Designing a minibinder against a LysR substrate-binding domain

A site that mixes exposed backbone, nonpolar side chains and charges asks several things of a binder at once: hydrogen-bond partners, a matching shape, and compensation for any polar group stripped of water. The LysR substrate-binding domain-containing protein from Pelagibacterium posed this problem to a 67-residue minibinder. All structures and binding effects described here were computed, and none was measured.

Target sequence: MQPLPWTNFAPPFSRVRPIDFGAERFDAMIYFGEGNAPDADHLKVFDEQLTACIAPALLAARPIAEPDDLAGQQLFQLETRPHAWAAWFAGQGAQAPAISGMMFDQFAPMVEAAIAGLGIALLPHYLAETEISNGRLTPILRPAVAGTGAYWLAWPRMRGSYRPLMAFREWLERECGSQADDT

Starting design: MSRTLRRLMRLFARPPRRRRPRRADVPRGSIGIEYDARGRAILYYANGGRAIFDLRAPDPDEALRIL

Backbone model:
């Protein structure tokens, strides 16, 4: 087995271009989006699902029984997901109100702010599950509704035969196809 | 989504670590993959996260170790 060296990666990501696999020193990428990187093959890992989460104390102070109850509340926004709340409200069978709230660039600080009771976080369901299971956050209304995109694995088309990458892809395909683990 | 996949995706979602050596030559979103001497894959994420997975492990919970 002869792994490729993981050295001297050229940074293919500029703000204005898709994934660039021209540098032969990286093996794959995982990202949220539409699965359309040029010169790459793609595997959809899963579609993003969204769960709105609130601290229990905040919910007790401001009960939520229907989507209209979120109007005027602090609804946290993520820079990379500008349409997420609209999608979540559609999943509730409702129209989104004007979205007002703090803007975050990462989910981790958004989760901490929600736990502190500063507002309502709209999270990928796989992140929400952790905080729901430990009781720090509570889901509101219908959880795990369709989001605005998917998570993709992408790799250079010309390098799809690199054995560690092939092994990882095969494992990931099996994990993505397992419905039994969701019960 | 399997429990193991959820664990892997949570590693991807971590914020970048300030104290790690700068990885200017590793593109954002990149995954490096190489085998160790035992045939286990070592994954390197752009945020500085690392994981080991072993395709031969019989138990999904043993297949992935977050470093």
């Amino acid at each position: 087995m002869q792994p490729l060296p993981w050295t001297n990666f050229a940074p293919p990501f500029s703000r204005v271009r898709p994934i660039d696999f021209g540098a032969e020193r990286f093996d794959a990428m995982i990202y949220f989006g539409e699965g359309n990187a040029p010169d790459a093959d793609h595997l959809k890992v899963f579609d993003e699902q969204l769960t709105a989460c609130i601290a229990p104390a905040l919910l007790a102070a401001r009960p939520i029984a229907e989507p209209d109850d979120l109007a005027g509340q602090q609804l946290f926004q993520l820079e990379t997901r500008p349409h997420a709340w609209a999608a979540w409200f559609a999943g509730q069978g409702a129209q989104a109100p004007a979205i007002s709230g703090m803007m975050f660039d990462q989910f981790a600080p958004m989760v901490e702010a929600a736990i502190a009771g500063l507002g309502i976080a709209l999270l990928p369901h796989y992140l929400a599950e952790t905080e729901i299971s430990n009781g720090r956050l509570t889901p509101i209304l219908r959880p795990a509704v369709a989001g605005t995109g998917a998570y993709w694995l992408a790799w250079p088309r010309m390098r799809g035969s690199y054995r560690p990458l092939m092994a990882f892809r095969e494992w990931l395909e099996r994990e993505c196809g397992s419905q039994a683990d969701d019960t | 989504m399997s429990r193991t996949l959820r664990r892997l995706m949570r590693l991807f979602a971590r914020p970048p670590r300030r104290r790690r050596p700068r990885r200017a030559d590793v593109p954002r979103g990149s995954i490096g993959i190489e085998y160790d001497a035992r045939g286990r894959a070592i994954l390197y994420y752009a945020n500085g996260g690392r994981a080991i997975f072993d395709l031969r492990a019989p138990d999904p919970d043993e297949a992935l170790r977050i470093l």

The binder's first helix initially lay across target Phe46, Tyr126 and Trp171, while its first strand made backbone hydrogen bonds to target Asp27 and Ala28. Every substitution was made in the binder, on the running best, and judged against it.

1. Arg6→Asn + Ile33→Arg gave a predicted loss. In the first helix, Arg6 had formed salt bridges with target Glu129 and Asp182; in the first strand, Ile33 had rested against target Pro164, Leu165 and Phe168. The new design could not be placed reliably, and either substitution might have been responsible.

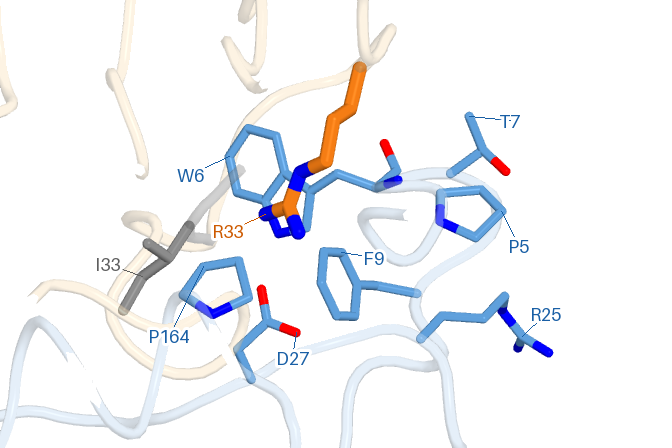
Ile33→Arg laid onto the earlier pose, with the old side chain gray, the new one orange, and target residues including Arg25, Asp27 and Pro164 blue. In every panel, a dashed line is a polar contact in that particular model; a bond that most other predictions lack is treated as absent in the text.

2. Ile33→Arg alone also had a negative predicted effect, again with no dependable pose. This substitution was therefore harmful without the change at position 6, probably because it brought a charge into a nonpolar patch that had suited isoleucine.

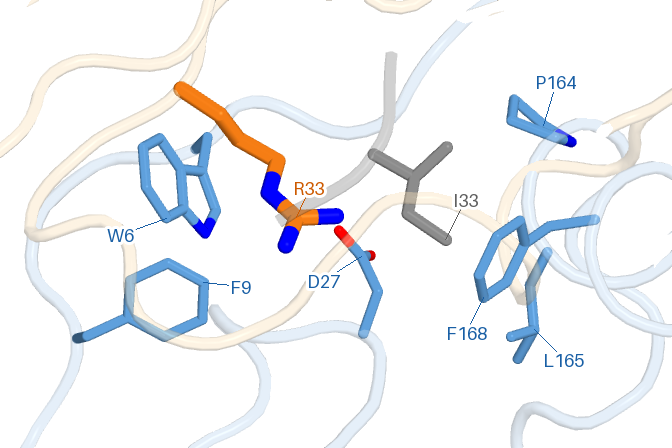
Ile33→Arg overlaid on the earlier pose, near target Asp27, Pro164, Leu165 and Phe168.

3. Phe53→Leu made the design more likely to bind, by the model. In the third strand, phenylalanine had touched target Phe168, whereas leucine reached both Phe168 and Trp171. The smaller, branched side chain may have fitted these rings better. Binder Ala46 also gained contact with target Phe26, and this design became the running best.

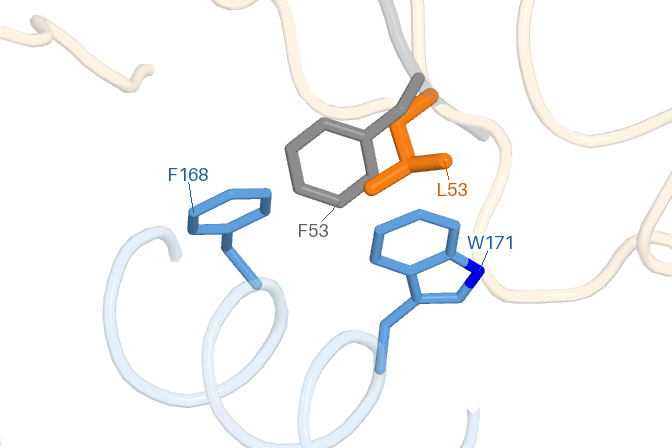
Phe53→Leu beside target Phe168 and Trp171.

4. Ile31→Glu + Ile33→Leu produced a large predicted loss. Both isoleucines had hydrogen-bonded to the target through their backbones, with Ile31 also touching target Ile30 and Ile33 covering the patch around target Leu165. No reliable pose emerged. Burying a carboxylate was a plausible cost, but leucine also favors strands less than isoleucine does, and the two effects were not separated.

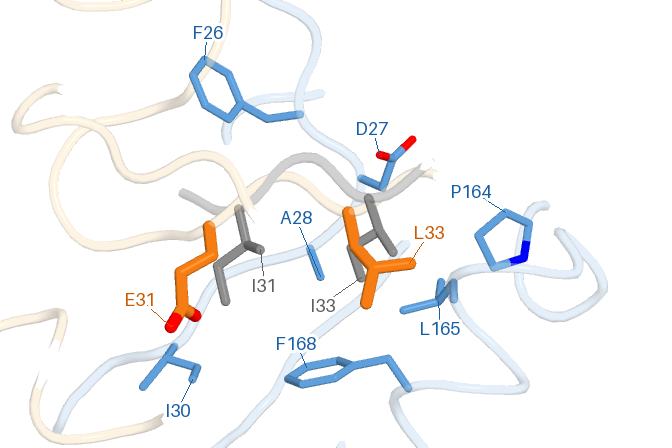
Ile31→Glu + Ile33→Leu on the earlier pose, with target Ala28, Ile30, Leu165 and Phe168.

5. Ser30→Ala brought a large predicted gain. This loop residue, just before the first strand, moved from target Pro5 and Phe26 to Met29 as the pose shifted. Binder Leu5 gained contact with target Trp171 while binder Leu8 lost it, and binder Phe12 reached target Tyr151. The benefit may have come from this wider rearrangement, since the local contacts did not explain its size. Ala30 joined Leu53 in the running best.

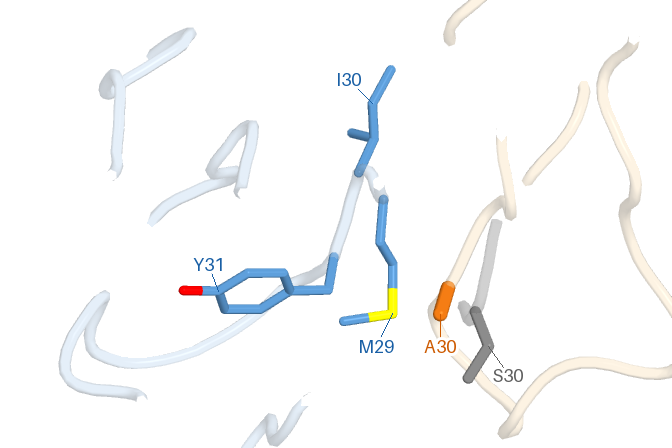
Ser30→Ala near target Met29, Ile30 and Tyr31, with the old binder laid onto the new pose.

6. With Ala13→Arg, the predicted effect was negative. At the end of the first helix, arginine kept alanine's contact with target Leu127, added Val111, and formed salt bridges with Glu112 and Glu131. However, it also approached the positive charge of target Arg136, and binder Leu8 and Pro15 lost contacts. Repulsion and the cost of shedding water may have outweighed the new ion pairs.

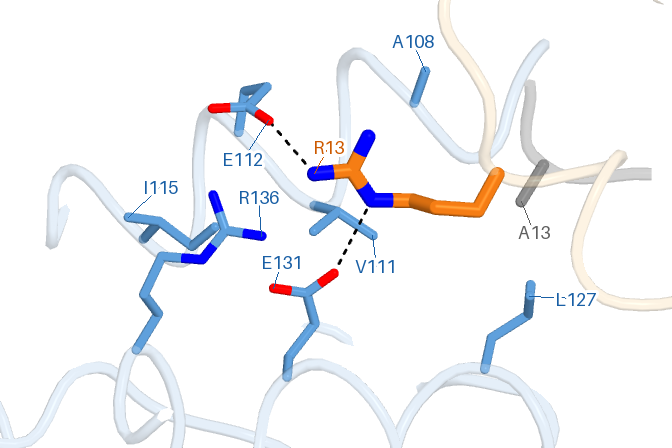
Ala13→Arg among target Val111, Glu112, Leu127, Glu131 and Arg136.

7. Ala24→Leu left the design much less likely to bind, by the model. This loop alanine had only grazed target Glu24 and Phe26, and the leucine design had no trustworthy pose. Such sparse contacts did not explain the result.

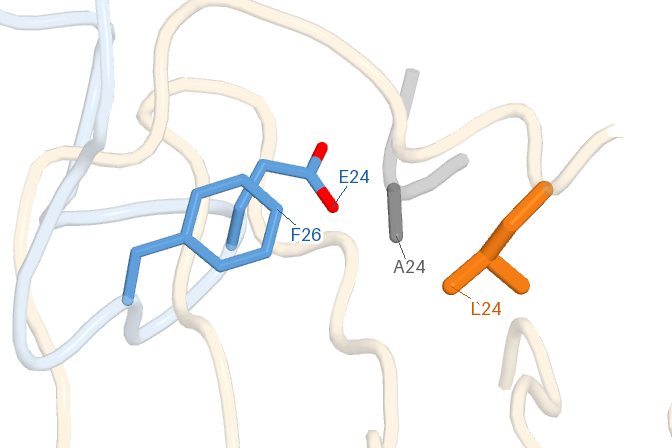
Ala24→Leu superimposed on the earlier pose, beside target Glu24 and Phe26.

8. For Phe12→His, the predicted effect was strongly negative. From the first helix, phenylalanine had pressed against target Ile30 and Tyr151; with histidine, the binder's placement became uncertain. Histidine is aromatic too, but smaller and more polar, which suggested that this spot needed a hydrophobic surface as well as a ring.

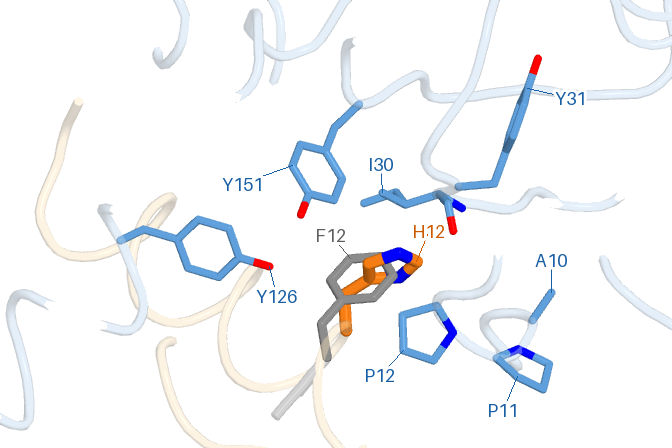
Phe12→His with target Ile30, Tyr31, Tyr126 and Tyr151.

9. Leu8→Met + Ala24→Glu resulted in a predicted loss. Helix position 8 traded target Phe168 for Trp171, while the new loop glutamate only brushed target Arg25 and Phe26. Binder Ser2 and Leu5 gained contacts with target Glu175, but binder Phe12 lost its hold on target Ile30 and Tyr151. That lost packing may have mattered, though neither substitution could be singled out.

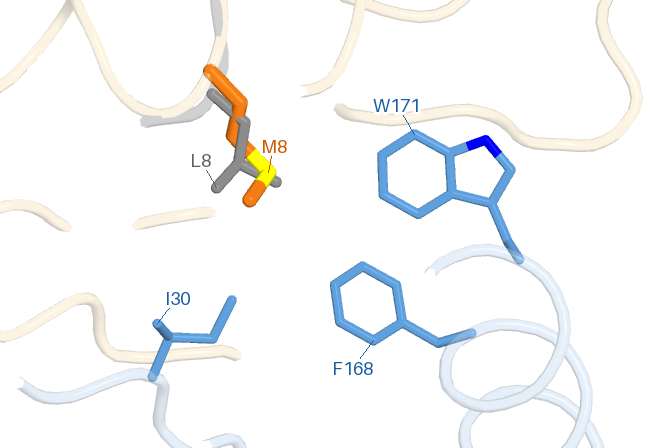
Leu8→Met near target Ile30, Phe168 and Trp171.

10. Met9→Asp caused a large predicted loss. Methionine had extended from the first helix into an aromatic cluster of target Phe46, Tyr126 and Tyr151. The aspartate design found no convincing pose, probably because a short, charged side chain could neither fill that space nor stay hydrated there.

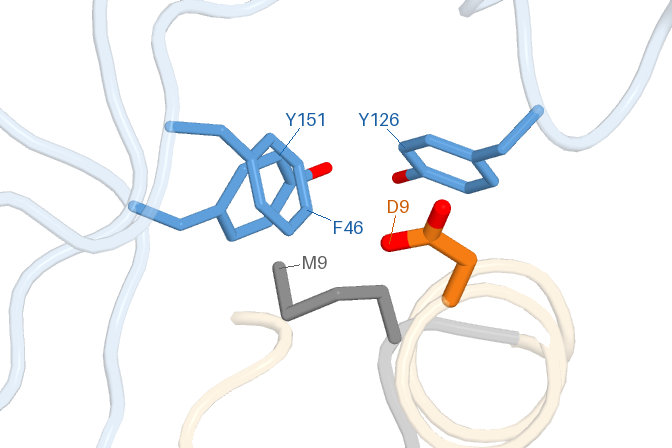
Met9→Asp with target Phe46, Tyr126 and Tyr151.

11. Pro16→Tyr made binding far less likely, by the model. In the loop after the first helix, tyrosine kept proline's contact with target Gln106 and added a backbone hydrogen bond to it. Yet the pose shifted, and binder Gly29 lost its backbone pairing with target Phe32. Proline's rigidity may have helped organize the loop.

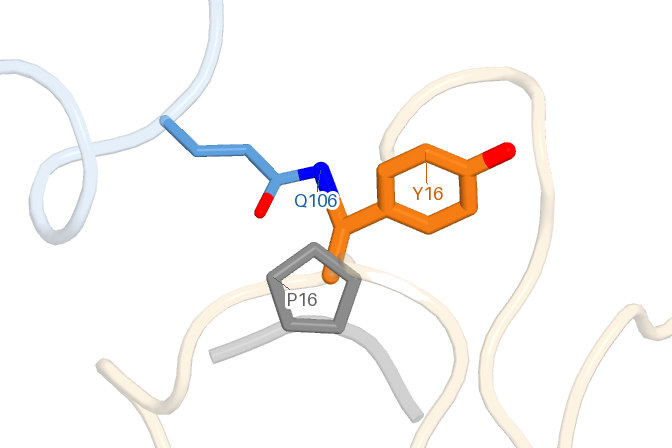
Pro16→Tyr beside target Gln106.

12. Gly32→Ala + Tyr35→Phe had a positive predicted effect. Both lay in the first strand. Alanine settled against target Phe26, which glycine had scarcely reached. Phenylalanine retained tyrosine's contacts with target Asp27, Tyr162, Pro164 and Leu165 and added Phe168. Binder Arg14 also gained a salt bridge to target Glu112. Adding a methyl and removing a hydroxyl could each have improved nonpolar packing, so the credit belonged to the pair, and both entered the running best.

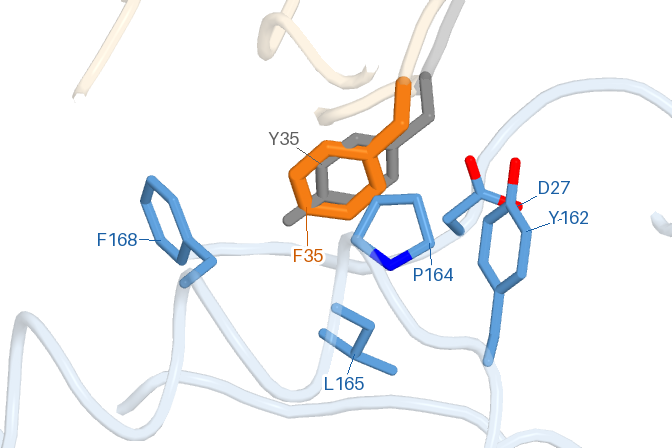
Tyr35→Phe among target Asp27, Tyr162, Pro164, Leu165 and Phe168.

13. Ala30→Ser left predicted binding about the same. Serine touched target Met29 just as alanine had. Reversing the fifth design's substitution thus did not reverse its gain, suggesting that alanine's advantage depended on the surrounding sequence, which now included Ala32 and Phe35. The running best kept Ala30.

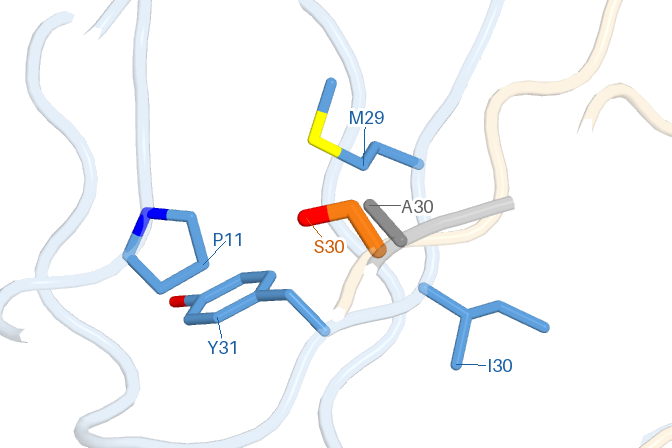
Ala30→Ser near target Pro11, Met29, Ile30 and Tyr31.

14. The predicted effect of Arg10→Gly was neutral. This helix arginine had paired with target Glu129 at the start, but in the running best it only skimmed target Tyr126 and Thr130. Glycine made similarly faint contact, so there was apparently little to lose. Arg10 was retained.

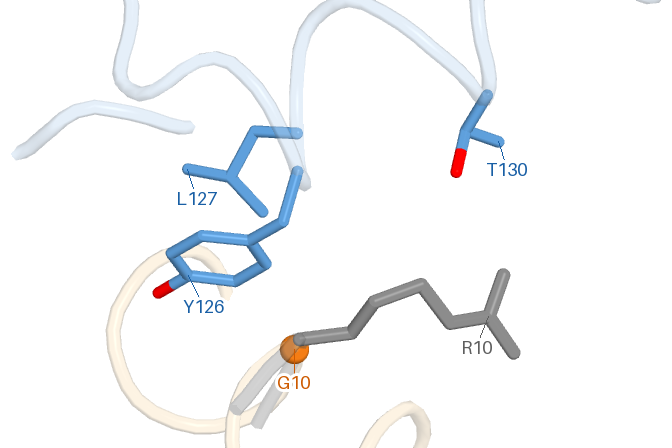
Arg10→Gly with target Tyr126, Leu127 and Thr130.

15. Ala30→Phe yielded neither a predicted gain nor a loss. The ring kept contact with target Met29 and spread onto Phe9, Pro11, Val16, Ile19 and Tyr31. Meanwhile, binder Arg14 lost its salt bridges and binder Asp25 left target Phe26. These changes may have offset one another, and the running best stayed unchanged.

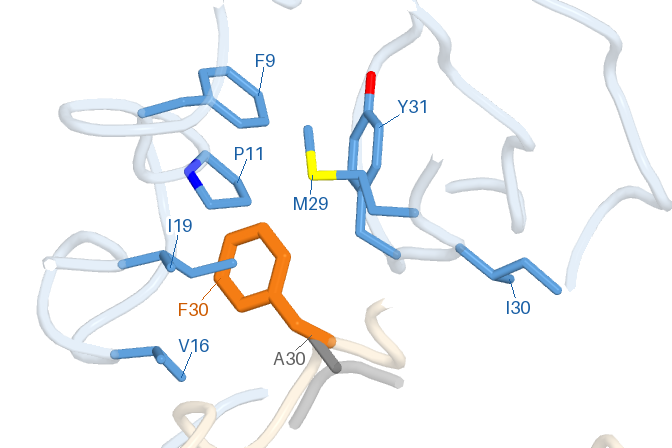
Ala30→Phe among target Phe9, Pro11, Val16, Ile19, Met29 and Tyr31.

16. After Asp25→Pro, the design was about as likely to bind as before, by the model. The loop aspartate had leaned on target Phe26, whereas proline made no lasting contact, suggesting that this interaction was dispensable. The substitution was not carried forward.

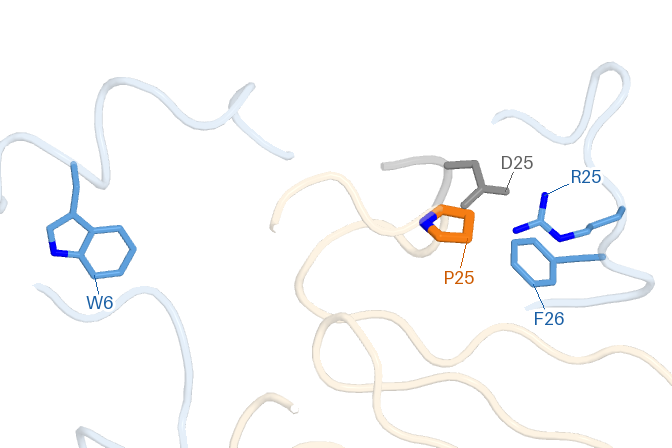
Asp25→Pro near target Trp6, Arg25 and Phe26.

The best design overall was the twelfth, carrying Ser30→Ala + Gly32→Ala + Tyr35→Phe + Phe53→Leu. It showed a large predicted gain over the start, with a confidently modelled interface.

Final design: MSRTLRRLMRLFARPPRRRRPRRADVPRGAIAIEFDARGRAILYYANGGRAILDLRAPDPDEALRIL

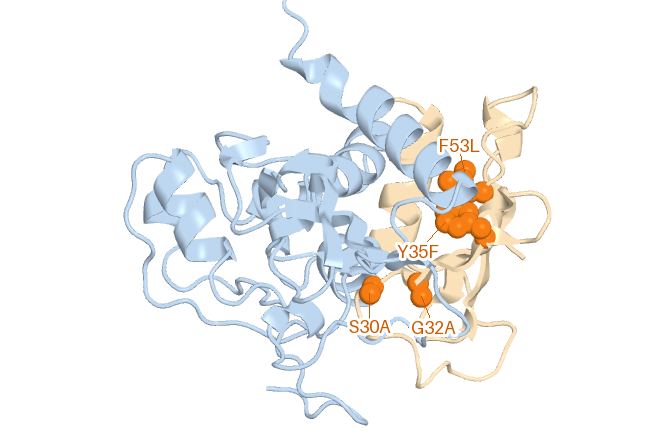
The final complex, with the target pale blue, the binder pale orange, and side chains that differ from the start as orange spheres.

For this target, the predictions favored nonpolar packing around a paired strand. On the binder's helix, they favored hydrophobic side chains such as Met9, against target Phe46, Tyr126 and Tyr151, and Phe12, against target Ile30 and Tyr151. In the strand, binder Ile31 and Ile33 supplied the backbone pairing, supported by the combination of a small Ala32 and an aromatic Phe35. At binder position 53, leucine was preferred to phenylalanine beside target Phe168 and Trp171.

The predictions disfavored charged or polar replacements at binder positions 9, 12 and 33, arginine at 13, and the bulkier loop residues tried at 16 and 24 (tyrosine and leucine). Binder positions 10, 25 and 30 tolerated the substitutions tried in the final design. Extra salt bridges or a broader contact surface were not enough, by themselves, to improve predicted binding.